# Swapping side chains on a nanobody against Gar1

The target is the H/ACA RNA-protein complex protein Gar1, from the TACK group.

Target sequence, possibly a single domain: MKNIGKIVHYTKFKVFVAESKRMVPLNTSIYDDRKRKIGVVTDVIGPINKPYLVIKPLVNKPEKYVGKEIYVLRVK

Starting nanobody, numbered sequentially like the target: QVQLVESGGGLVQVGGSLRLSCVVSGSVFEPLYQGWYRQAPGKRREMVADILLPDTINYAGSVKGRFTISRDNAKKTSYLQMNNVKPEDTGVYYCRLLTPNSYWGQGTQVTVSS

This is the structural model for those sequences.
């Protein structure tokens, strides 16, 4: 797994906002450090060199994920 | 239902100033994201300035210190103040809204002349 950034907000619109080191495609699956799928990318905003990911959460208590590092299943 | 209308574009001399407005119609009062993007002929659309909730503002490096983004939630309006404009600022300026659904305006032309 590759660390791509971290969750910086859980918004009133019930989505994660994450800082990212790079652009990722829409519908990319997002994982935590335990390889659990925690969300899916629904939009990418901001500048290309410092994008934010908008992520639909797939977890029960999303507030607890703010500050957590996020990963993609990019191997090799 | 949600519509974005840009205004304030036009011709401006190098070193001059221009203020763009983006009025949001519909029931959205505080979106997740309001942004201004621009596209010059033959180039990709690029972010110029944006506001991400709660209060994060970003600028493209090429406009930092010259442009200012702001909003008036009571008027459902986003503003881009363009100061000390340069020829490379020429292009079509688009406002963007995320609710989290993504909406774009139709754009307003800015032309910087010497």
């Amino acid at each position: 797994m590759k660390n791509i950034g971290k969750i910086v907000h859980y918004t009133k619109f019930k989505v994660f906002v994450a800082e990212s080191k790079r652009m990722v495609p829409l519908n990319t699956s997002i994982y935590d450090d335990r390889k659990r799928k925690i969300g899916v990318v629904t939009d990418v905003i901001g500048p290309i060199n410092k994008p934010y990911l908008v992520i639909k959460p797939l977890v029960n208590k999303p507030e607890k994920y703010v500050g957590k590092e996020i990963y993609v299943l990019r191997v090799k | 239902q949600v519509q974005l209308v840009e205004s304030g574009g036009g011709l401006v001399q190098v070193g001059g100033s221009l203020r763009l407005s983006c009025v949001v119609s519909g029931s959205v009062f505080e979106p997740l994201y309001q942004g201004w993007y621009r596209q010059a002929p033959g180039k990709r659309r690029e972010m110029v300035a944006d506001i991400l909730l709660p209060d994060t503002i970003n600028y493209a490096g090429s406009v930092k210190g010259r442009f200012t983004i702001s909003r008036d939630n009571a008027k459902k309006t986003s503003y881009l103040q363009m100061n000390n404009v340069k020829p490379e600022d020429t292009g079509v300026y688009y406002c963007r809204l995320l609710t989290p659904n993504s909406y774009w305006g139709q754009g307003t032309q800015v032309t910087v002349s010497s």

Every structure here, and every gain, loss or tie, is computed rather than measured.

## Design 1: Glu50, Thr52, Val53 and Phe98

The nanobody takes four swaps: aspartate 50 to glutamate, leucine 52 to threonine, leucine 53 to valine and leucine 98 to phenylalanine. Leu52 rests on target Val17 and Tyr52, and Leu98 on target Asp43, Ile45 and Val54. The others only graze Gar1.

Predicted binding is weaker, so the starting nanobody remains the current lead. No reliable binding geometry emerges, leaving the cause open.

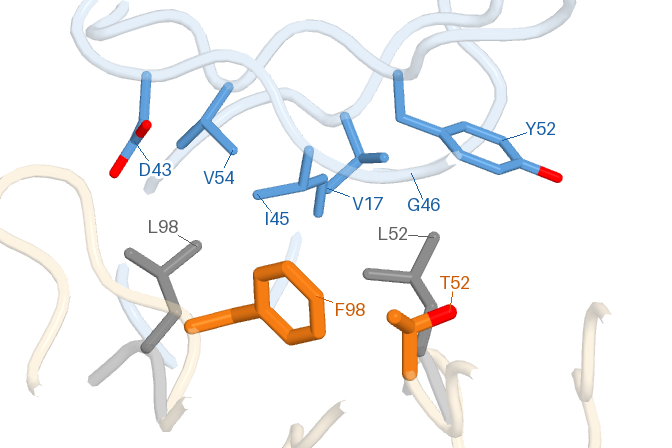
Leucine 98 to phenylalanine and leucine 52 to threonine, overlaid on the earlier pose, with old side chains gray, new ones orange and target residues, including Val17 and Ile45, blue. Here and below, any dashes link polar atoms that lie close in one sampled model; a bond that most other predictions lack is treated as absent in the text.

## Design 2: Asp30, Ile52, Ile56 and Asp102

Next come glutamate 30 to aspartate, leucine 52 to isoleucine, threonine 56 to isoleucine and serine 102 to aspartate. Glu30 forms a salt bridge with target Lys12, Leu52 meets target Val17 and Tyr52, and Thr56 and Ser102 skim target Tyr52 and Asp43, respectively.

Predicted binding is essentially unchanged, and the lead stays. Asp30 preserves the bridge, both isoleucines touch target Tyr52, and Ile52 reaches target Ile45. Asp102 puts a negative charge beside target Asp43, which may cancel any packing gain.

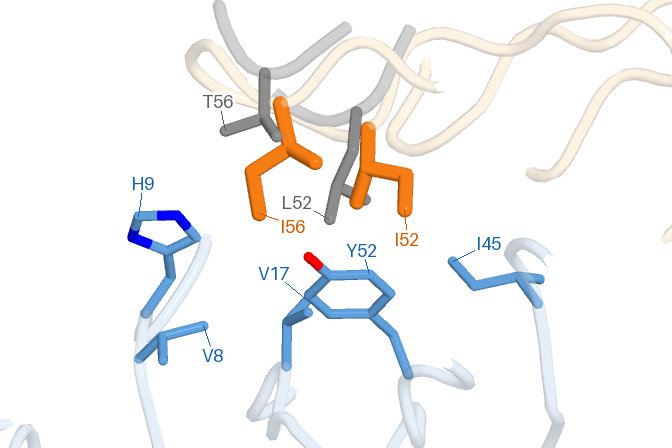
Leucine 52 and threonine 56 to isoleucine, near target Val17, Ile45 and Tyr52.

## Design 3: Tyr58

Asparagine 58 to tyrosine changes a CDR2 residue that brushes target Tyr52.

This is a poorer predicted binder, and its placement is uncertain. The ring may be too bulky here.

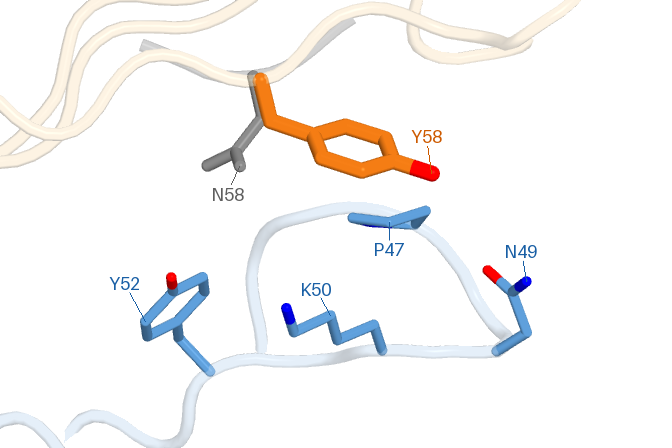
Asparagine 58 to tyrosine, near target Pro47, Lys50 and Tyr52.

## Design 4: Ile32, Tyr50, Pro56 and Thr96

This design combines leucine 32 to isoleucine, aspartate 50 to tyrosine, threonine 56 to proline and arginine 96 to threonine. Leu32 lies against target Thr11, Phe13 and Val17, while Arg96 pairs with target Asp43. Asp50 and Thr56 make marginal contact.

Predicted affinity is far lower, with no dependable structure to inspect. Removing the salt bridge is a plausible cost, though any of the swaps could contribute.

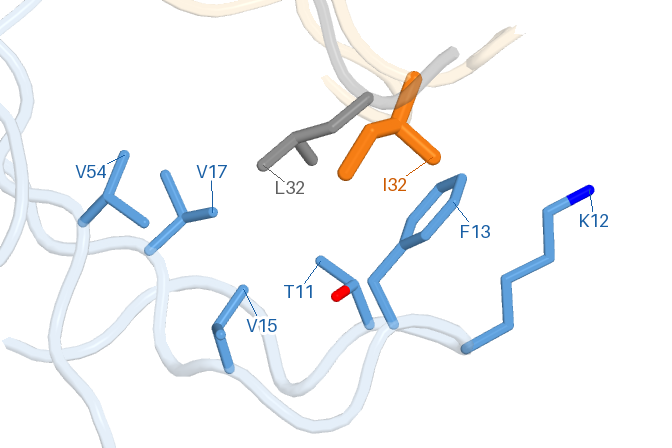
Leucine 32 to isoleucine, overlaid on the earlier pose beside target Thr11, Phe13 and Val17.

## Design 5: Met33, Gln50, Phe96 and Gln98

The swaps are tyrosine 33 to methionine, aspartate 50 to glutamine, arginine 96 to phenylalanine and leucine 98 to glutamine. Tyr33 and Leu98 both contact target Ile45, Arg96 bridges to target Asp43, and Asp50 grazes target Gly46.

Predicted binding is sharply reduced, and the pose is unresolved. Losing a charge pair while making a hydrophobic contact polar probably suits this patch badly.

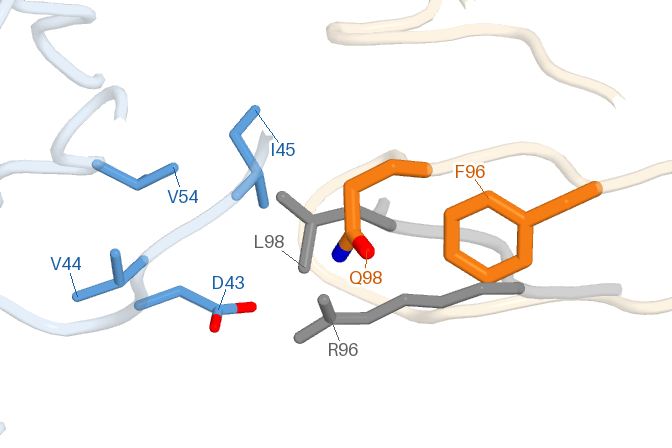
Leucine 98 to glutamine and arginine 96 to phenylalanine, near target Asp43, Ile45 and Val54.

## Design 6: Asp29, Asp30, Phe32 and Ile52

Here phenylalanine 29 to aspartate joins glutamate 30 to aspartate, leucine 32 to phenylalanine and leucine 52 to isoleucine. Phe29 has no consistent partner, Glu30 pairs with target Lys12, and the leucines share target Val17 among their contacts.

Predicted binding is stronger, making this the current lead. Phe32 spreads across target Thr11, Phe13, Val15, Val17 and Val54, and Ile52 meets target Ile45 and Tyr52. Asp29 touches target Phe13, while Asp30 gives up the salt bridge. Elsewhere, Asp50 gains a hydrogen bond to the backbone of target Gly46, and Thr56 and Asn58 settle against target Tyr52 and Pro47, respectively. Fuller coverage of the hydrophobic strands likely helps, but this design alone cannot single out a swap.

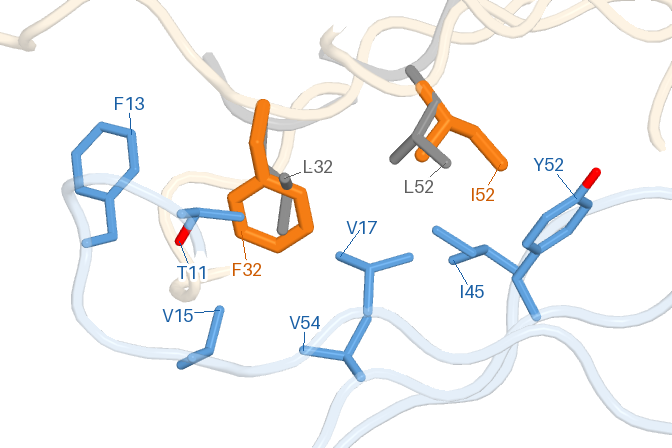
Leucine 32 to phenylalanine and leucine 52 to isoleucine, near target Phe13, Val17, Ile45 and Tyr52.

## Design 7: Phe58

Asparagine 58 to phenylalanine replaces the side chain now resting on target Pro47.

The result is a much poorer predicted binder, without a trustworthy pose. Both aromatic replacements have lost ground, suggesting that this position prefers something small or polar.

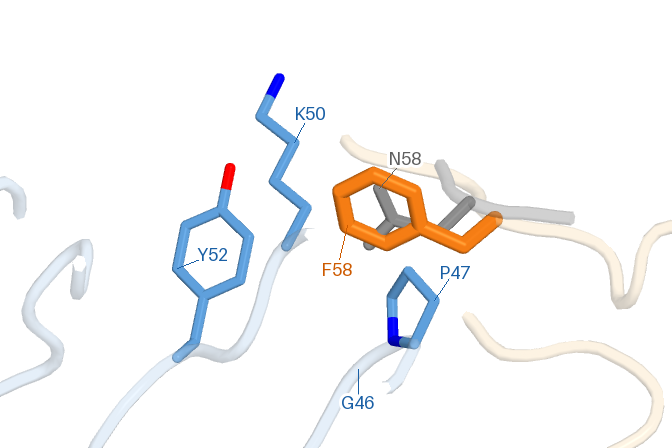
Asparagine 58 to phenylalanine, near target Gly46, Pro47 and Tyr52.

## Design 8: Ser98

In CDR3, leucine 98 to serine alters a contact with target Ile45.

Predicted affinity is much lower. The new geometry is unclear, but a short, polar serine presumably cannot cover the target's isoleucine as leucine does.

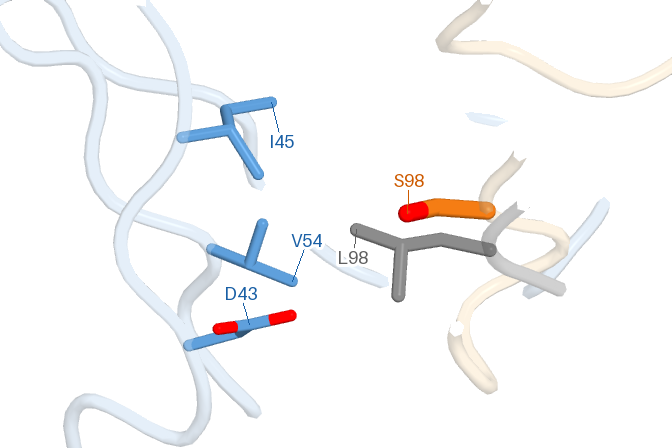
Leucine 98 to serine, near target Asp43, Ile45 and Val54.

## Design 9: Tyr31, Val33, Phe54 and Leu56

This set is proline 31 to tyrosine, tyrosine 33 to valine, proline 54 to phenylalanine and threonine 56 to leucine. In order, the old residues touch target Phe13 (lightly), Ile45, His9 and Tyr52.

Predicted binding is far weaker, and the nanobody cannot be placed reliably. Shrinking Tyr33 may uncover target Ile45, or the larger side chains may crowd the loops.

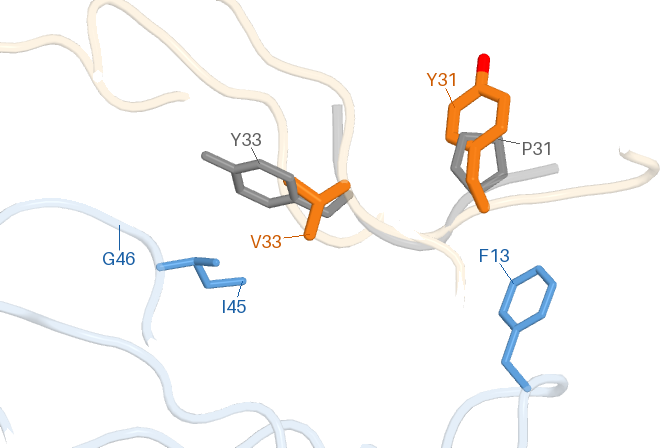
Tyrosine 33 to valine and proline 31 to tyrosine, near target Phe13, Ile45 and Gly46.

## Design 10: Thr29, Ile30, Trp32 and Gly54

Aspartate 29 to threonine comes with aspartate 30 to isoleucine, phenylalanine 32 to tryptophan and proline 54 to glycine. Asp29 contacts target Phe13, Asp30 skims target Lys12 and Phe13, Phe32 covers the hydrophobic strands, and Pro54 meets target His9.

Predicted affinity is lower. Trp32 keeps the old ring's partners and adds target Ile45, and Leu53 takes over target His9 from position 54. However, Thr56 leaves target Tyr52 and Pro100 leaves target Val15. The bigger ring might displace its neighbors, though its effect is not isolated.

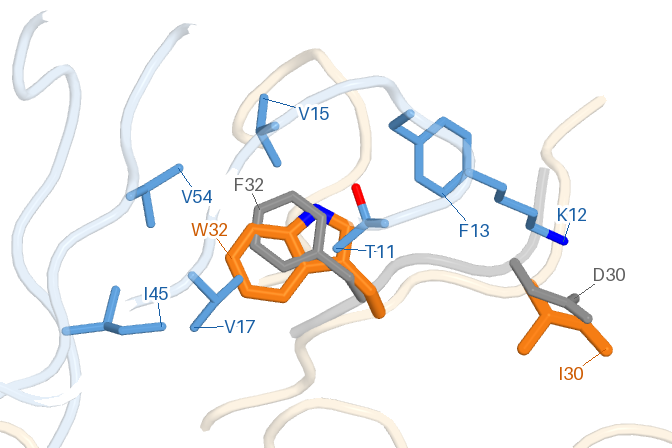
Phenylalanine 32 to tryptophan and aspartate 30 to isoleucine, near target Lys12, Phe13, Val15 and Ile45.

## Design 11: Leu32, Thr50, His53 and Ile99

The changes are phenylalanine 32 to leucine, aspartate 50 to threonine, leucine 53 to histidine and threonine 99 to isoleucine. Phe32 and Thr99 both touch target Phe13, Asp50 hydrogen-bonds to target Gly46, and Leu53 brushes target His9.

Predicted binding is greatly reduced. With no convincing pose, reduced coverage at 32 and a disrupted hydrogen bond at 50 are only suspects.

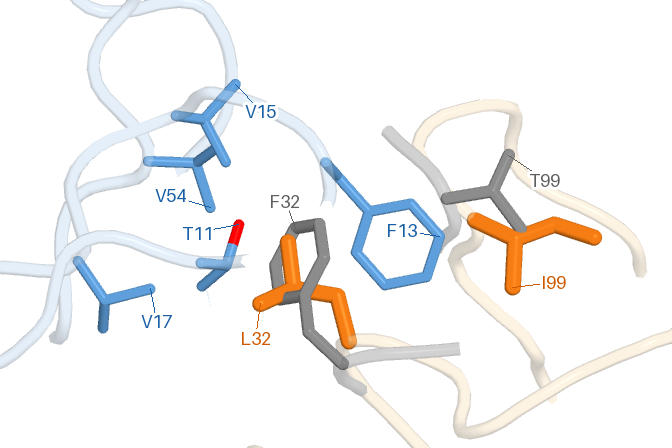
Phenylalanine 32 to leucine and threonine 99 to isoleucine, near target Phe13, Val15 and Val17.

## Design 12: Val99

Threonine 99 to valine trades a hydroxyl for a methyl beside target Phe13.

Predicted affinity is about the same, so threonine stays. Val99 holds that contact, although Asp29 loses its own with the same ring. Shape seems to matter more here than the hydroxyl.

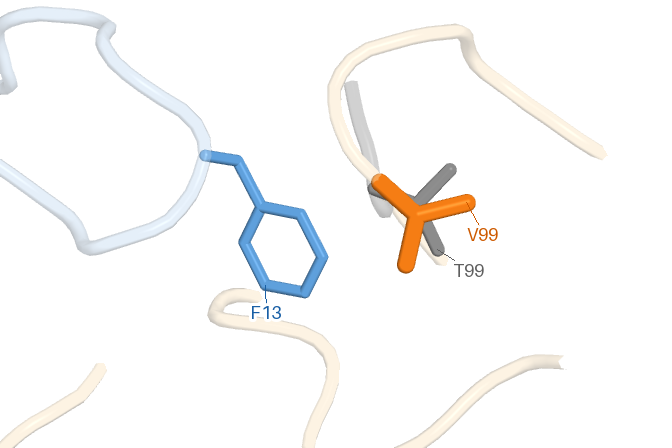
Threonine 99 to valine, beside target Phe13.

## Design 13: Leu52

Isoleucine 52 to leucine restores the starting residue where the lead touches target Ile45 and Tyr52.

Predicted binding is much weaker. Leu52 exchanges target Ile45 for Val17. Asp50 loses its hydrogen bond, and Thr56 and Pro100 part from target Tyr52 and Val15, respectively. Isoleucine branches closer to the backbone, which apparently seats this interface better. Since design 2 carries it without a net gain, the benefit may depend on the surrounding residues.

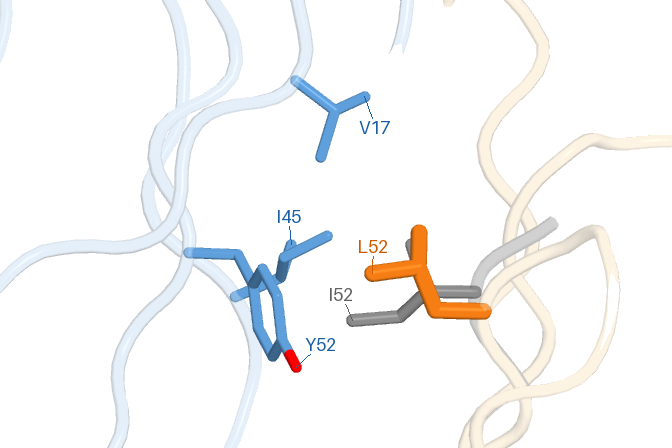
Isoleucine 52 to leucine, near target Val17, Ile45 and Tyr52.

## Design 14: Glu100

Proline 100 to glutamate changes a CDR3 residue lying against target Phe13 and Val15.

This is a better predicted binder and becomes the current lead. Glu100 retains only target Phe13 and forms no salt bridge, so the contacts do not explain the gain.

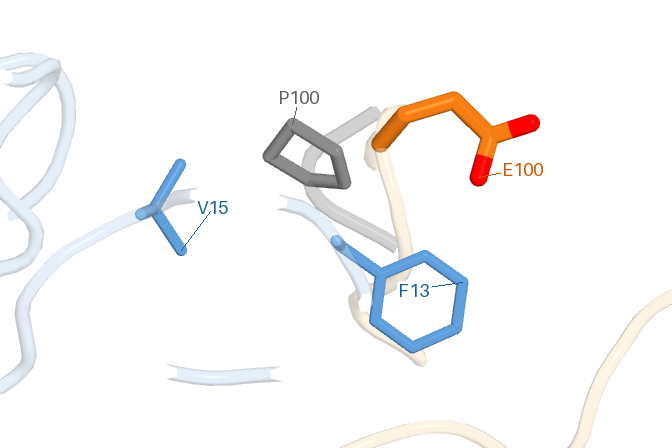
Proline 100 to glutamate, near target Phe13 and Val15.

## Design 15: Gly54

Proline 54 to glycine, now alone, removes a ring that touches target His9.

Predicted binding is improved, and the swap joins the lead. Gly54 has no stable partner, but Leu53 now nestles against target His9 and Val17, giving up a backbone hydrogen bond to that histidine. Glycine's flexibility may allow this packing. The loss in design 10 thus probably reflects its other swaps or its different background.

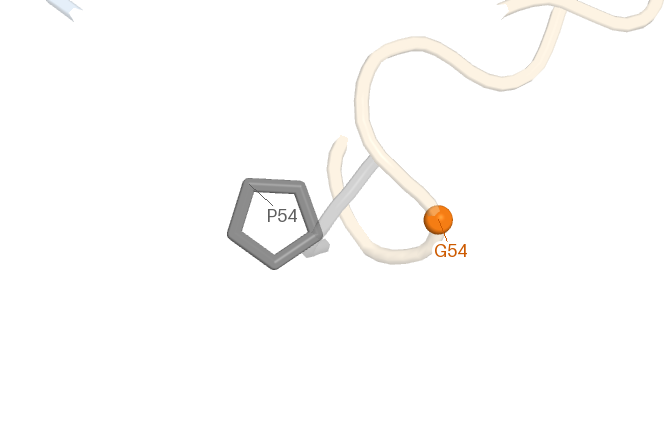
Proline 54 to glycine, with the old binder overlaid on the new pose.

## Design 16: Trp29

Aspartate 29 to tryptophan replaces a CDR1 contact with target Phe13.

Predicted affinity is lower, and aspartate stays. Trp29 finds no lasting contact, although Asp30 gains a salt bridge to target Lys12. Design 12 tolerates losing the contact at 29, so tryptophan's bulk or the missing charge may matter more.

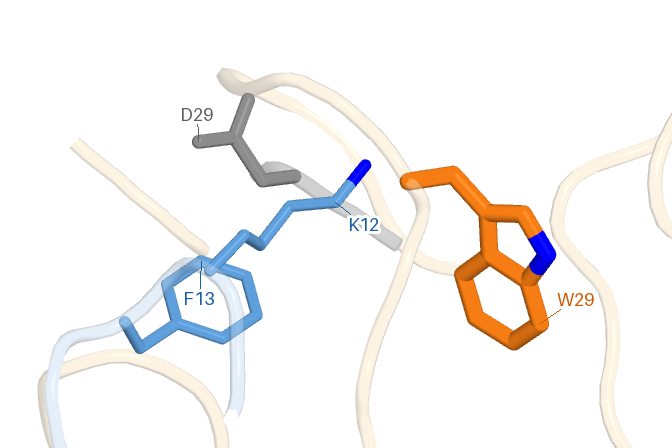
Aspartate 29 to tryptophan, near target Lys12 and Phe13.

## What Gar1 wants from a binder

Design 15 is the best overall, a far better predicted binder than the start, with a confidently modelled interface. It carries Asp29, Asp30, Phe32, Ile52, Gly54 and Glu100.

Final sequence: QVQLVESGGGLVQVGGSLRLSCVVSGSVDDPFYQGWYRQAPGKRREMVADIILGDTINYAGSVKGRFTISRDNAKKTSYLQMNNVKPEDTGVYYCRLLTENSYWGQGTQVTVSS

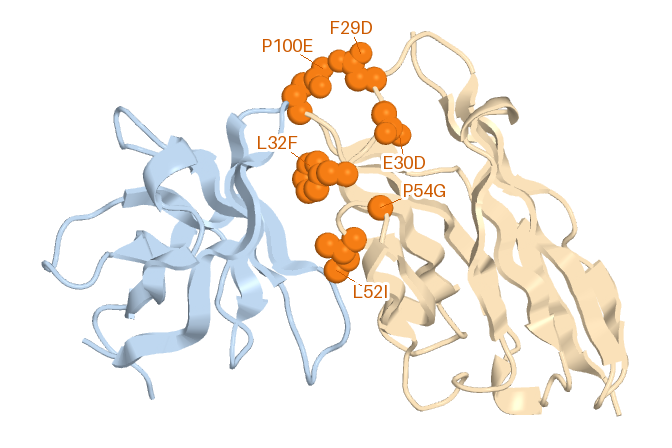
The final complex, with the target pale blue, the binder pale orange and side chains that differ from the start as orange spheres.

The predictions favor closely fitted hydrophobic cover for Gar1's strands. Phenylalanine at binder position 32 spans the patch around target Phe13, Val15 and Val17, while Tyr33, Ile52 and Leu98 surround target Ile45. Single swaps support Ile52 and Leu98; the case for the two aromatics rests on combined changes.

Around that core, the favored design keeps Arg96 paired with target Asp43, Asp50 bonded to the backbone of target Gly46, and a compact Asn58 against target Pro47. The predictions prefer glycine at 54 and glutamate at 100 to the original prolines, and accept threonine or valine at 99. A salt bridge to target Lys12 appears optional.

They disfavor aromatic rings at 58, tryptophan at 29, serine at 98 and, in the improved interface, leucine at 52. Even between side chains of equal size, shape can decide the predicted fit.